The target is a putative zinc ribbon domain-containing protein from Sebaldella, possibly a single domain of it.

Target sequence: MAEKICQSCAMTLNEEKYHGTNNDGSKNEDYCIFCFKDGDFTYEITMNEMVDKGIDFLKRFGGLNDKNREGIREILNIMYSGLKRWIE

Starting nanobody, numbered sequentially along the chain: QVQLVESGGGLVQAGDSLRLSCAASGRTSSIFETAWFRQAPGKEREFVAAIFSINGSTYYADSVRGRFTISKDNAKNTVNLRMNSLKSEDTAIYYCAAALAGAWIADPYSDDGVYWGQGTQVTVSS

In silico complex, binder last:
């Protein structure tokens, strides 16, 4: 199996307690507990909005400025576009 | 559950070069970005350089652009900072930091989804 990462937010899923839950209470194999509970996503946003959250985080973390914003946005788009939730 | 260890700091003369290394262990496949920060006495920590895991893109603070080069060795899980033409203003504790993919969604296992090394001192004398 490929490395376990959340197919919504890319968080590593290396312990069972961090897996999301299906409608029947069973462990979800694709999503983390913060993104997916009881068979539904815990928040509804577009991929662009998720990318915007990443941009806001990186502004606080540091290194993001007006000159590199577009390049960093492209990096986030590449990361998310490969995940199950955002492939559409 | 990423551990970062910096090495390569020391005392050098203005104009010298120095190479810092950041060795990562643990859940390194989740690292989205590795960055160097520095903090001089009495100042706030400032961004120095970053490299992104997906495509290797690099970014630099204006104060170091053209003098410093960040690079990644995927085989060794290390991120290096080559510092050329060092100035006394570069004197600081240099920290390596890694941001995990998804840090901005709420990773309850890290301080805001970021892991920090303990730092390595770089002192540039004239």
């Amino acid at each position: 199996m490929a490395e376990k990462i959340c197919q919504s937010c890319a968080m590593t899923l290396n312990e069972e307690k961090y897996h999301g839950t299906n409608n029947d209470g069973s462990k979800n194999e694709d999503y983390c507990i913060f993104c997916f509970k009881d068979g539904d996503f815990t928040y509804e946003i577009t991929m662009n909005e998720m990318v915007d959250k990443g941009i806001d985080f990186l502004k606080r973390f540091g290194g993001l400025n007006d000159k590199n914003r577009e390049g960093i946005r492209e990096i986030l788009n590449i990361m998310y576009s490969g995940l199950k939730r955002w492939i559409e | 559950q990423v551990q970062l260890v910096e090495s390569g700091g020391g005392l050098v003369q203005a104009g010298d070069s120095l190479r810092l290394s950041c060795a990562a262990s643990g859940r390194t496949s989740s690292i989205f970005e590795t960055a160097w920060f520095r903090q001089a006495p009495g100042k706030e920590r400032e961004f120095v350089a970053a490299i992104f895991s997906i495509n290797g893109s690099t970014y630099y603070a204006d104060s170091v652009r053209g003098r410093f080069t960040i690079s990644k060795d995927n085989a060794k899980n290390t991120v290096n900072l080559r510092m050329n033409s060092l100035k006394s203003e570069d004197t600081a504790i240099y920290y390596c930091a890694a941001a995990l993919a998804g840090a901005w969604i709420a990773d309850p296992y890290s301080d805001d989804g970021v892991y920090w090394g303990q730092g390595t001192q770089v002192t540039v004398s004239s």

All structures and changes in binding described here come from prediction, not measurement.

The first mutant carries I105V in CDR3, and the modelled interface is essentially unchanged. The binder's I105 rests against target C9 and M50. Valine keeps the branched, hydrophobic character with one carbon fewer, but the mutant's binding mode is too uncertain to say whether those contacts survive. The starting design remains the incumbent, the best design so far.

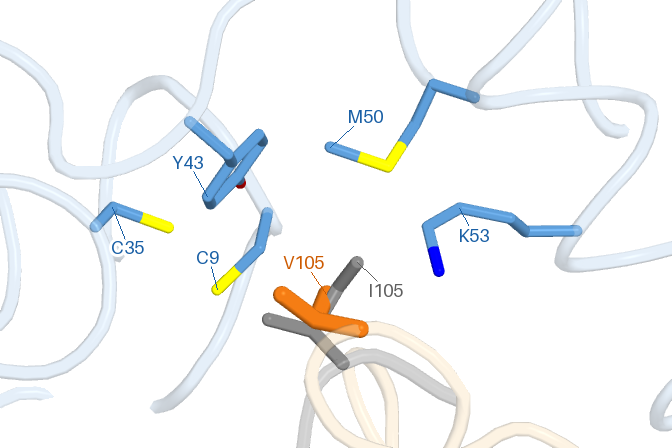
I105V beside target C9, M50 and K53, with the old side chain in gray, the new one in orange and target residues in blue. Here and below, any dashes link polar atoms that lie close in one sampled model; the text follows the consensus of the predictions, so the two can differ.

Y59M, in CDR2, also leaves the modelled interface about where it was. The tyrosine lies against target N68 and I72, whereas methionine touches only I72. This suggests that the ring and its contact with N68 are dispensable. The substitution is not kept.

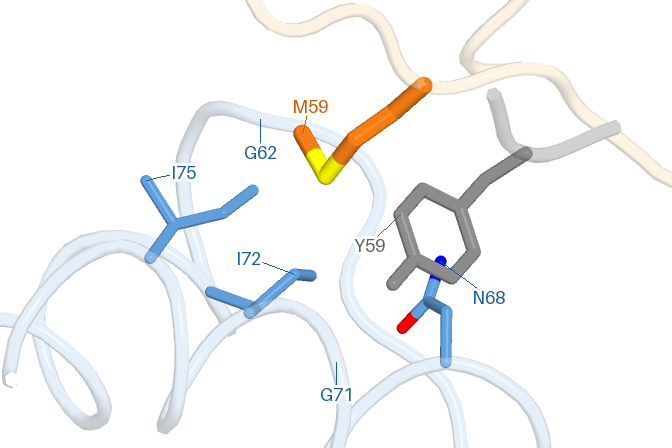
Y59M with target N68, I72 and their neighbours.

With W104R in CDR3, the modelled interface deteriorates. The tryptophan nestles among target K53, G54, F57, L76, M79 and Y80 and forms a hydrogen bond to Y80. The mutant cannot be placed reliably, but a flexible, charged arginine is probably a poor replacement for a broad ring in this largely hydrophobic site. W104 stays.

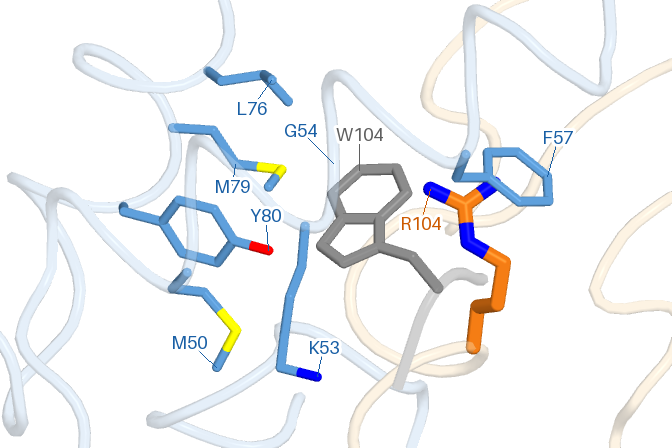
W104R overlaid on the earlier design's pose, among target residues including F57, L76, M79 and Y80.

Combining S30N in CDR1 with I105V and P108G in CDR3 improves the modelled interface. The binder's S30 forms a hydrogen bond to target T12; the longer asparagine leans on T12 and bonds to the backbone of target A10. V105 retains the contacts with target C9 and M50. G108 gives up the proline's contact with target F34, which binder A106 now touches, perhaps because glycine lets the loop settle differently. A potentially repulsive approach of binder R65 to target K67 also disappears. I105V makes little difference alone, but the contributions within this combination cannot be separated. All three substitutions pass into the new incumbent.

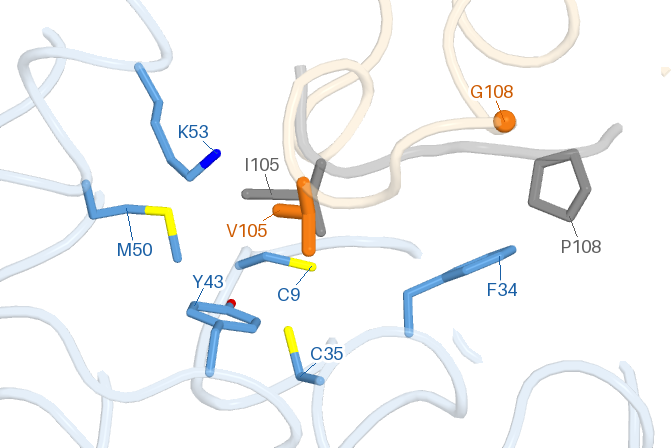
I105V and P108G with target residues including C9, F34 and M50.

The modelled interface deteriorates when CDR2 receives I54L. The isoleucine contacts target I78 and M79, while leucine contacts I75 and M79, and binder W104 loses touch with M79. The two side chains are equally large and similarly hydrophobic, so the position of the branch probably matters against this helix. I54 is retained.

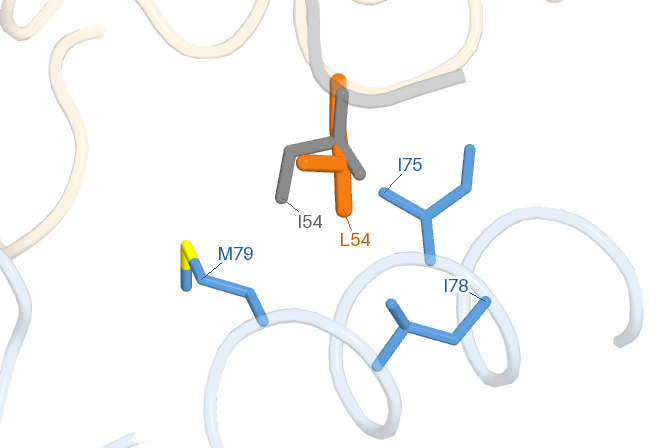
I54L against target I75, I78 and M79.

F32M, in CDR1, likewise makes the modelled interface deteriorate. The phenylalanine covers a hydrophobic patch formed by target I75, L76 and M79. Methionine is also nonpolar but may lack the flat, rigid surface that suits this patch, although the mutant's uncertain placement leaves that unconfirmed. The incumbent stands.

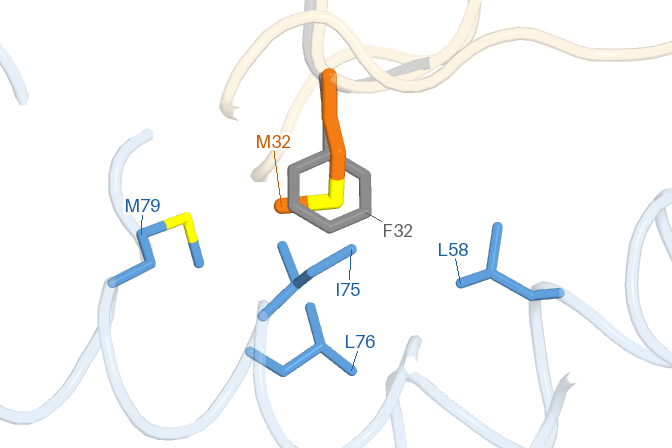
F32M beside target L58, I75, L76 and M79.

With E33R at the next position, the modelled interface improves greatly. The glutamate lies against target F61. Arginine instead rests on target L58 and forms a hydrogen bond to the backbone of target G62, while binder F52 also gains contact with L58. No salt bridge appears, so the likely advantage is a long nonpolar stem ending in a group that can donate a hydrogen bond to a backbone carbonyl, as glutamate cannot. This mutant becomes the incumbent.

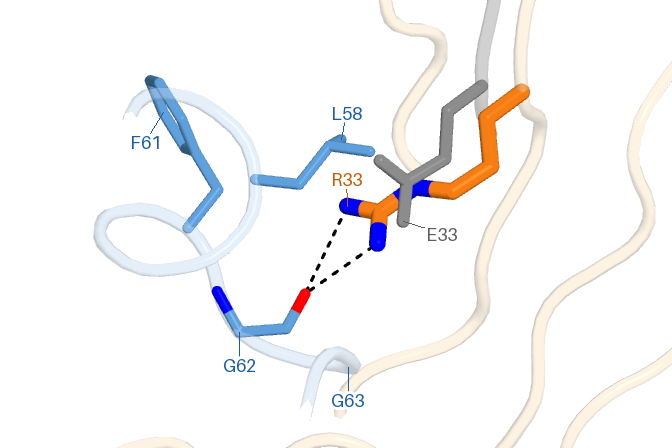
E33R with target L58, F61, G62 and G63.

S29K, also in CDR1, makes no appreciable difference to the modelled interface. The serine's hydrogen bond to target E3 gives way to simple contact between lysine and the same residue. Despite the opposite charges, no salt bridge is predicted, and S29 stays.

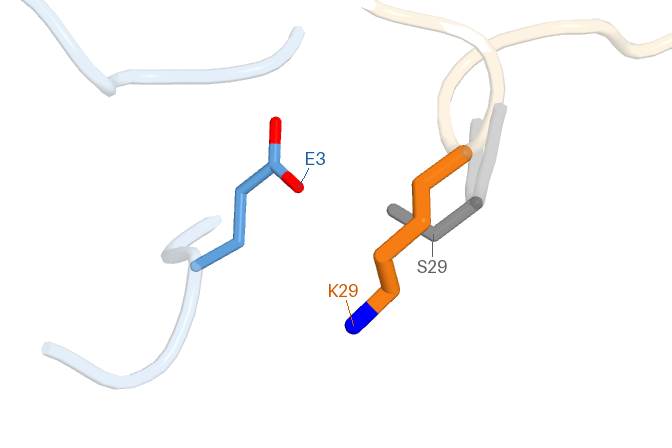
S29K next to target E3.

The modelled interface deteriorates sharply with F32H. No dependable binding mode emerges to show what replaces the phenylalanine's contacts with target I75, L76 and M79. Histidine is aromatic but smaller and more polar; taken with the methionine result, this suggests that the patch needs both a ring's shape and a nonpolar surface. F32 is kept.

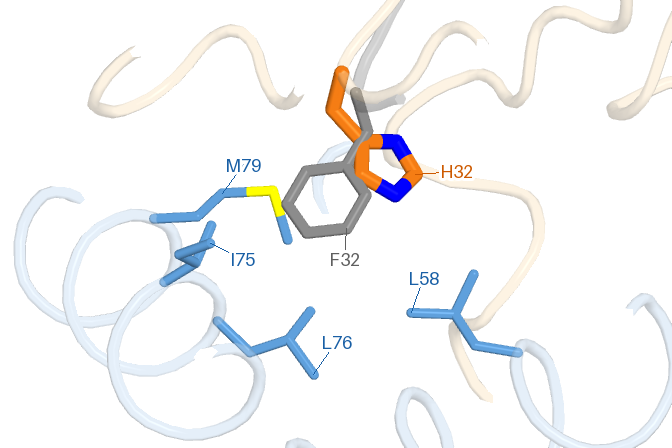
F32H overlaid on the earlier design's pose, near target L58, I75, L76 and M79.

R33P also causes a large deterioration of the modelled interface. Proline has neither the arginine's reach toward target L58 nor a donor for the backbone of G62, and it may distort CDR1. These explanations are tentative because the mutant's position on the target is unresolved. The incumbent keeps R33.

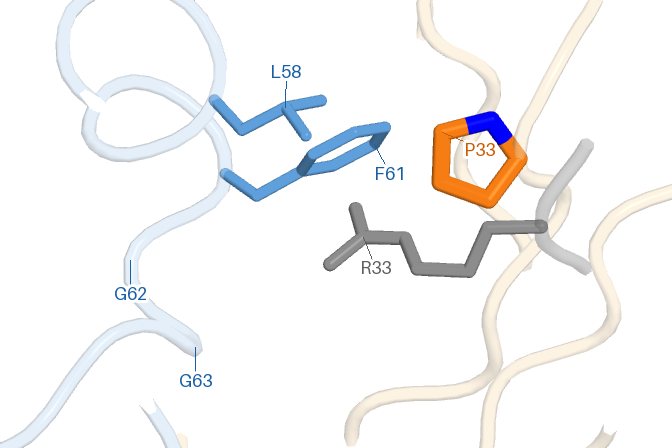
R33P with target L58, F61, G62 and G63.

Introducing S110N into CDR3 leaves the modelled interface much the same. The serine has no consistent partner on the target, and asparagine only grazes target F57 and R60, while binder F52 loses contact with target L58. The position seems to contribute little, and the substitution is set aside.

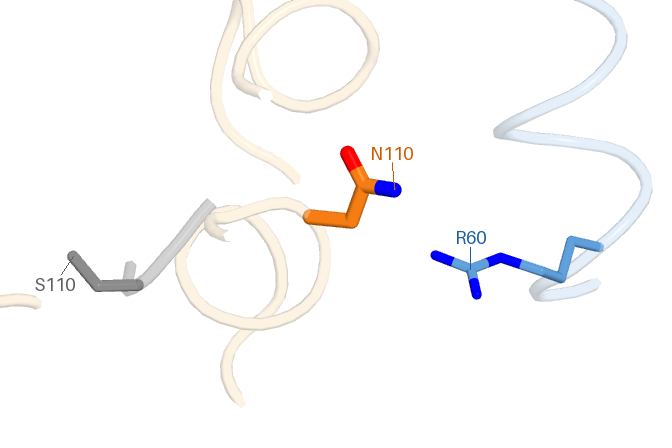
S110N near target R60, with the old binder overlaid on the new pose.

The charge reversal R27E, in CDR1, neither improves nor weakens the modelled interface noticeably. In the incumbent, the arginine lies against target N14. Glutamate forms a hydrogen bond to N14 but brings its negative charge close to target E15. The two effects may cancel, or both may be minor. R27 remains.

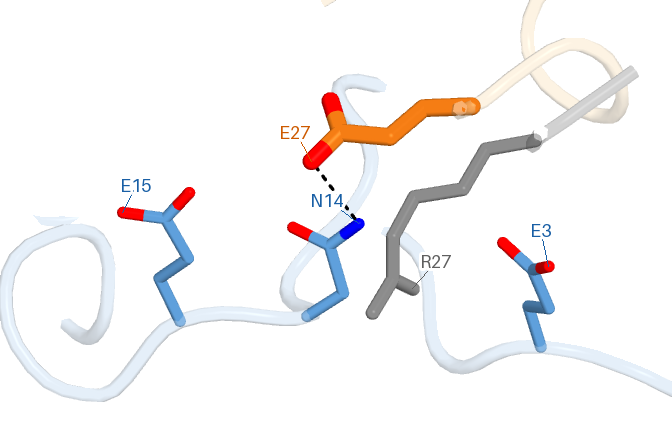
R27E among target E3, N14 and E15.

With I54R, the modelled interface deteriorates severely. The incumbent's isoleucine sits against target I75, I78 and M79, but arginine leaves this patch and merely brushes target I5 and A10. Elsewhere, binder F52, A101 and W104 lose contact with target L58, A10 and M79, respectively. New contacts from binder S29 to target T12 and binder S57 to target I75 do not compensate. As with leucine, a poorer fit to the helix is a plausible cause, here compounded by charge. The substitution is discarded.

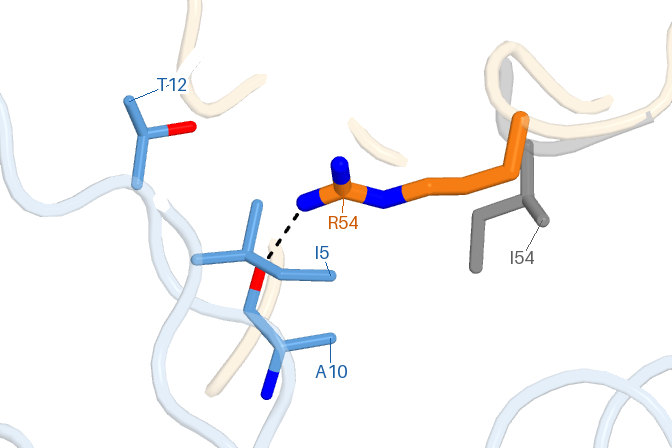
I54R near target I5, A10 and T12, with the old binder overlaid on the new pose.

A mutant combining R33V, I54F and the CDR3 substitution Y109E shows a large deterioration of the modelled interface. Valine cannot reproduce the arginine's hydrogen bond to target G62, phenylalanine adds bulk against target I75, I78 and M79, and glutamate puts a charge where the tyrosine meets target M11 and F34. Any of these could be costly, but the complex is too poorly defined to locate the damage, and no substitution can be singled out. None is kept.

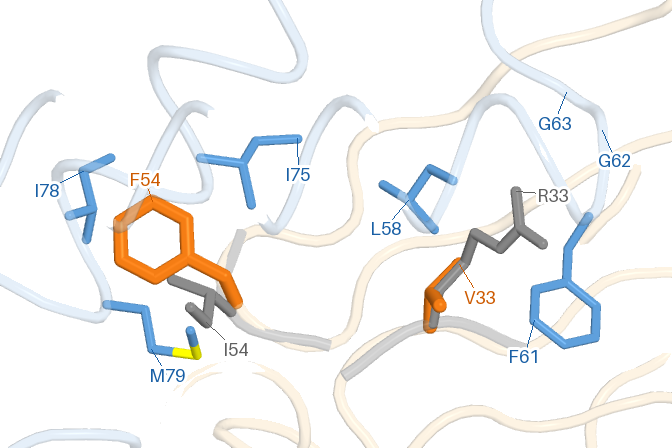
I54F and R33V overlaid on the earlier design's pose, with target residues including L58, G62, I75, I78 and M79.

When R33L, W104R and Y109E are made together, the modelled interface again deteriorates greatly. Leucine might still reach target L58 but offers no side-chain hydrogen bond to G62. The other substitutions replace rings with charges, at the site around target F57 and L76 and beside target M11 and F34. W104R is unfavourable on its own in the starting design and probably contributes, though this mutant has no reliable placement and the shares of the loss are unknown. The incumbent is unchanged.

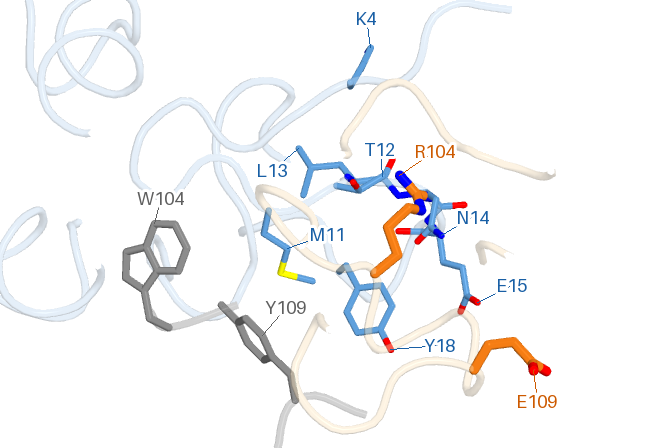
W104R and Y109E overlaid on the earlier design's pose, with target residues including M11, E15 and Y18.

R27Q has no clear effect on the modelled interface. Glutamine preserves the arginine's contact with target N14 and adds a hydrogen bond to it. Positive, negative and neutral side chains thus perform alike here, suggesting that the position is permissive. R27 is left in place.

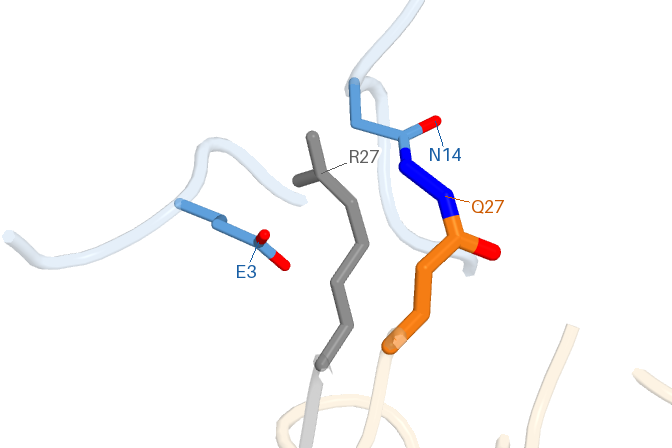
R27Q beside target E3 and N14.

A101P, in CDR3, improves the modelled interface. Alanine touches target A10, and proline keeps that contact while extending to target M79. The gain comes even though binder D62 loses a salt bridge to target K67 and binder W104 no longer rests against target M79 or Y80, keeping only its hydrogen bond to the latter. Proline may help by filling nonpolar space and stiffening the loop. This mutant takes over as the incumbent.

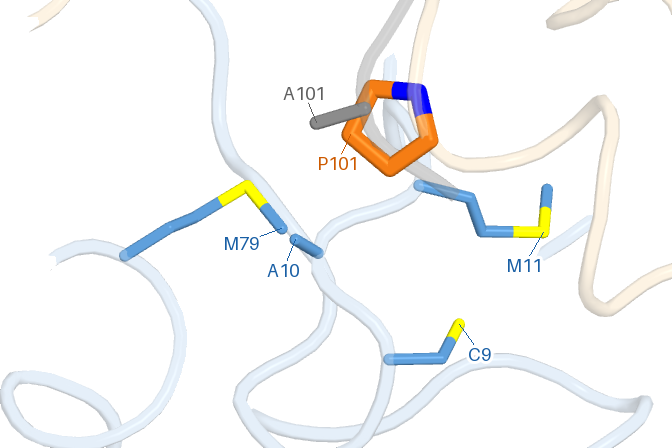
A101P with target C9, A10, M11 and M79.

With N55D in CDR2, the modelled interface holds steady. Asparagine and the similarly shaped aspartate both touch target I75, so the added charge appears tolerable. The salt bridge between binder D62 and target K67 returns without evident benefit, and N55 is retained.

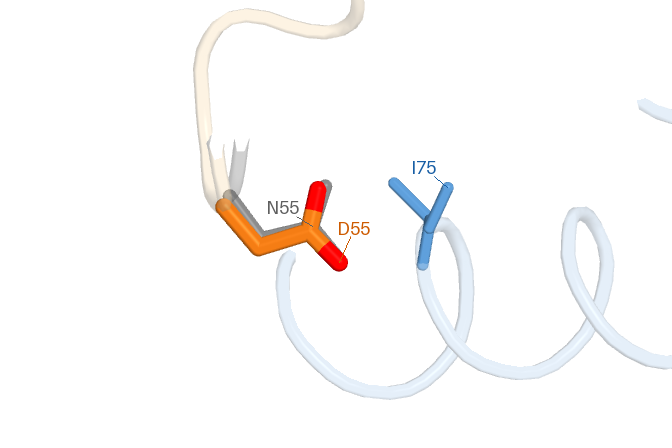
N55D next to target I75.

The best design overall carries S30N, E33R, A101P, I105V and P108G. Its modelled interface is greatly improved over that of the starting nanobody and is predicted with confidence.

Final sequence: QVQLVESGGGLVQAGDSLRLSCAASGRTSNIFRTAWFRQAPGKEREFVAAIFSINGSTYYADSVRGRFTISKDNAKNTVNLRMNSLKSEDTAIYYCAAALPGAWVADGYSDDGVYWGQGTQVTVSS

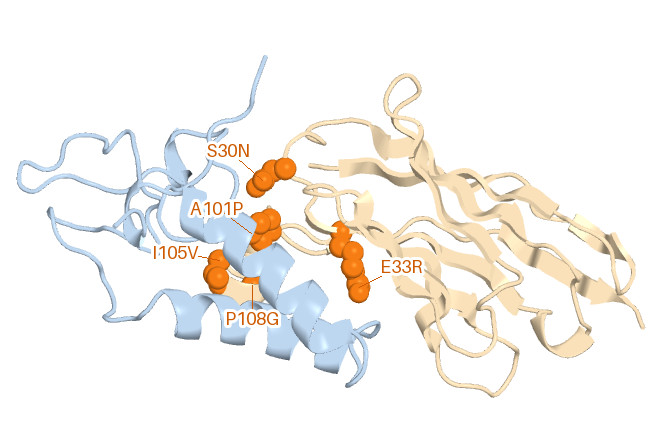
The whole final complex, with the target in pale blue, the binder in pale orange and the side chains that differ from the start as orange spheres.

Against this target, the predictions favour closely fitted hydrophobic side chains on the helical surface: phenylalanine at binder position 32 against target I75, L76 and M79, isoleucine at 54 against I75, I78 and M79, and tryptophan at 104 against F57 and L76, with a hydrogen bond to Y80. At binder position 33 they favour arginine, which can both lie along target L58 and bond to the backbone of G62, and at 101 a proline bridging target A10 and M79. N30, V105 and G108 are supported only as a set.

Binder positions 27, 29, 55, 59 and 110 tolerate the alternatives tried, and an extra hydrogen bond or a nearby opposite charge does not by itself bring a predicted gain. The changes to avoid are charged or polar replacements at 32, 54 and 104, proline at 33, and even conservative hydrophobic exchanges at 32 and 54, where shape appears to matter alongside hydrophobicity.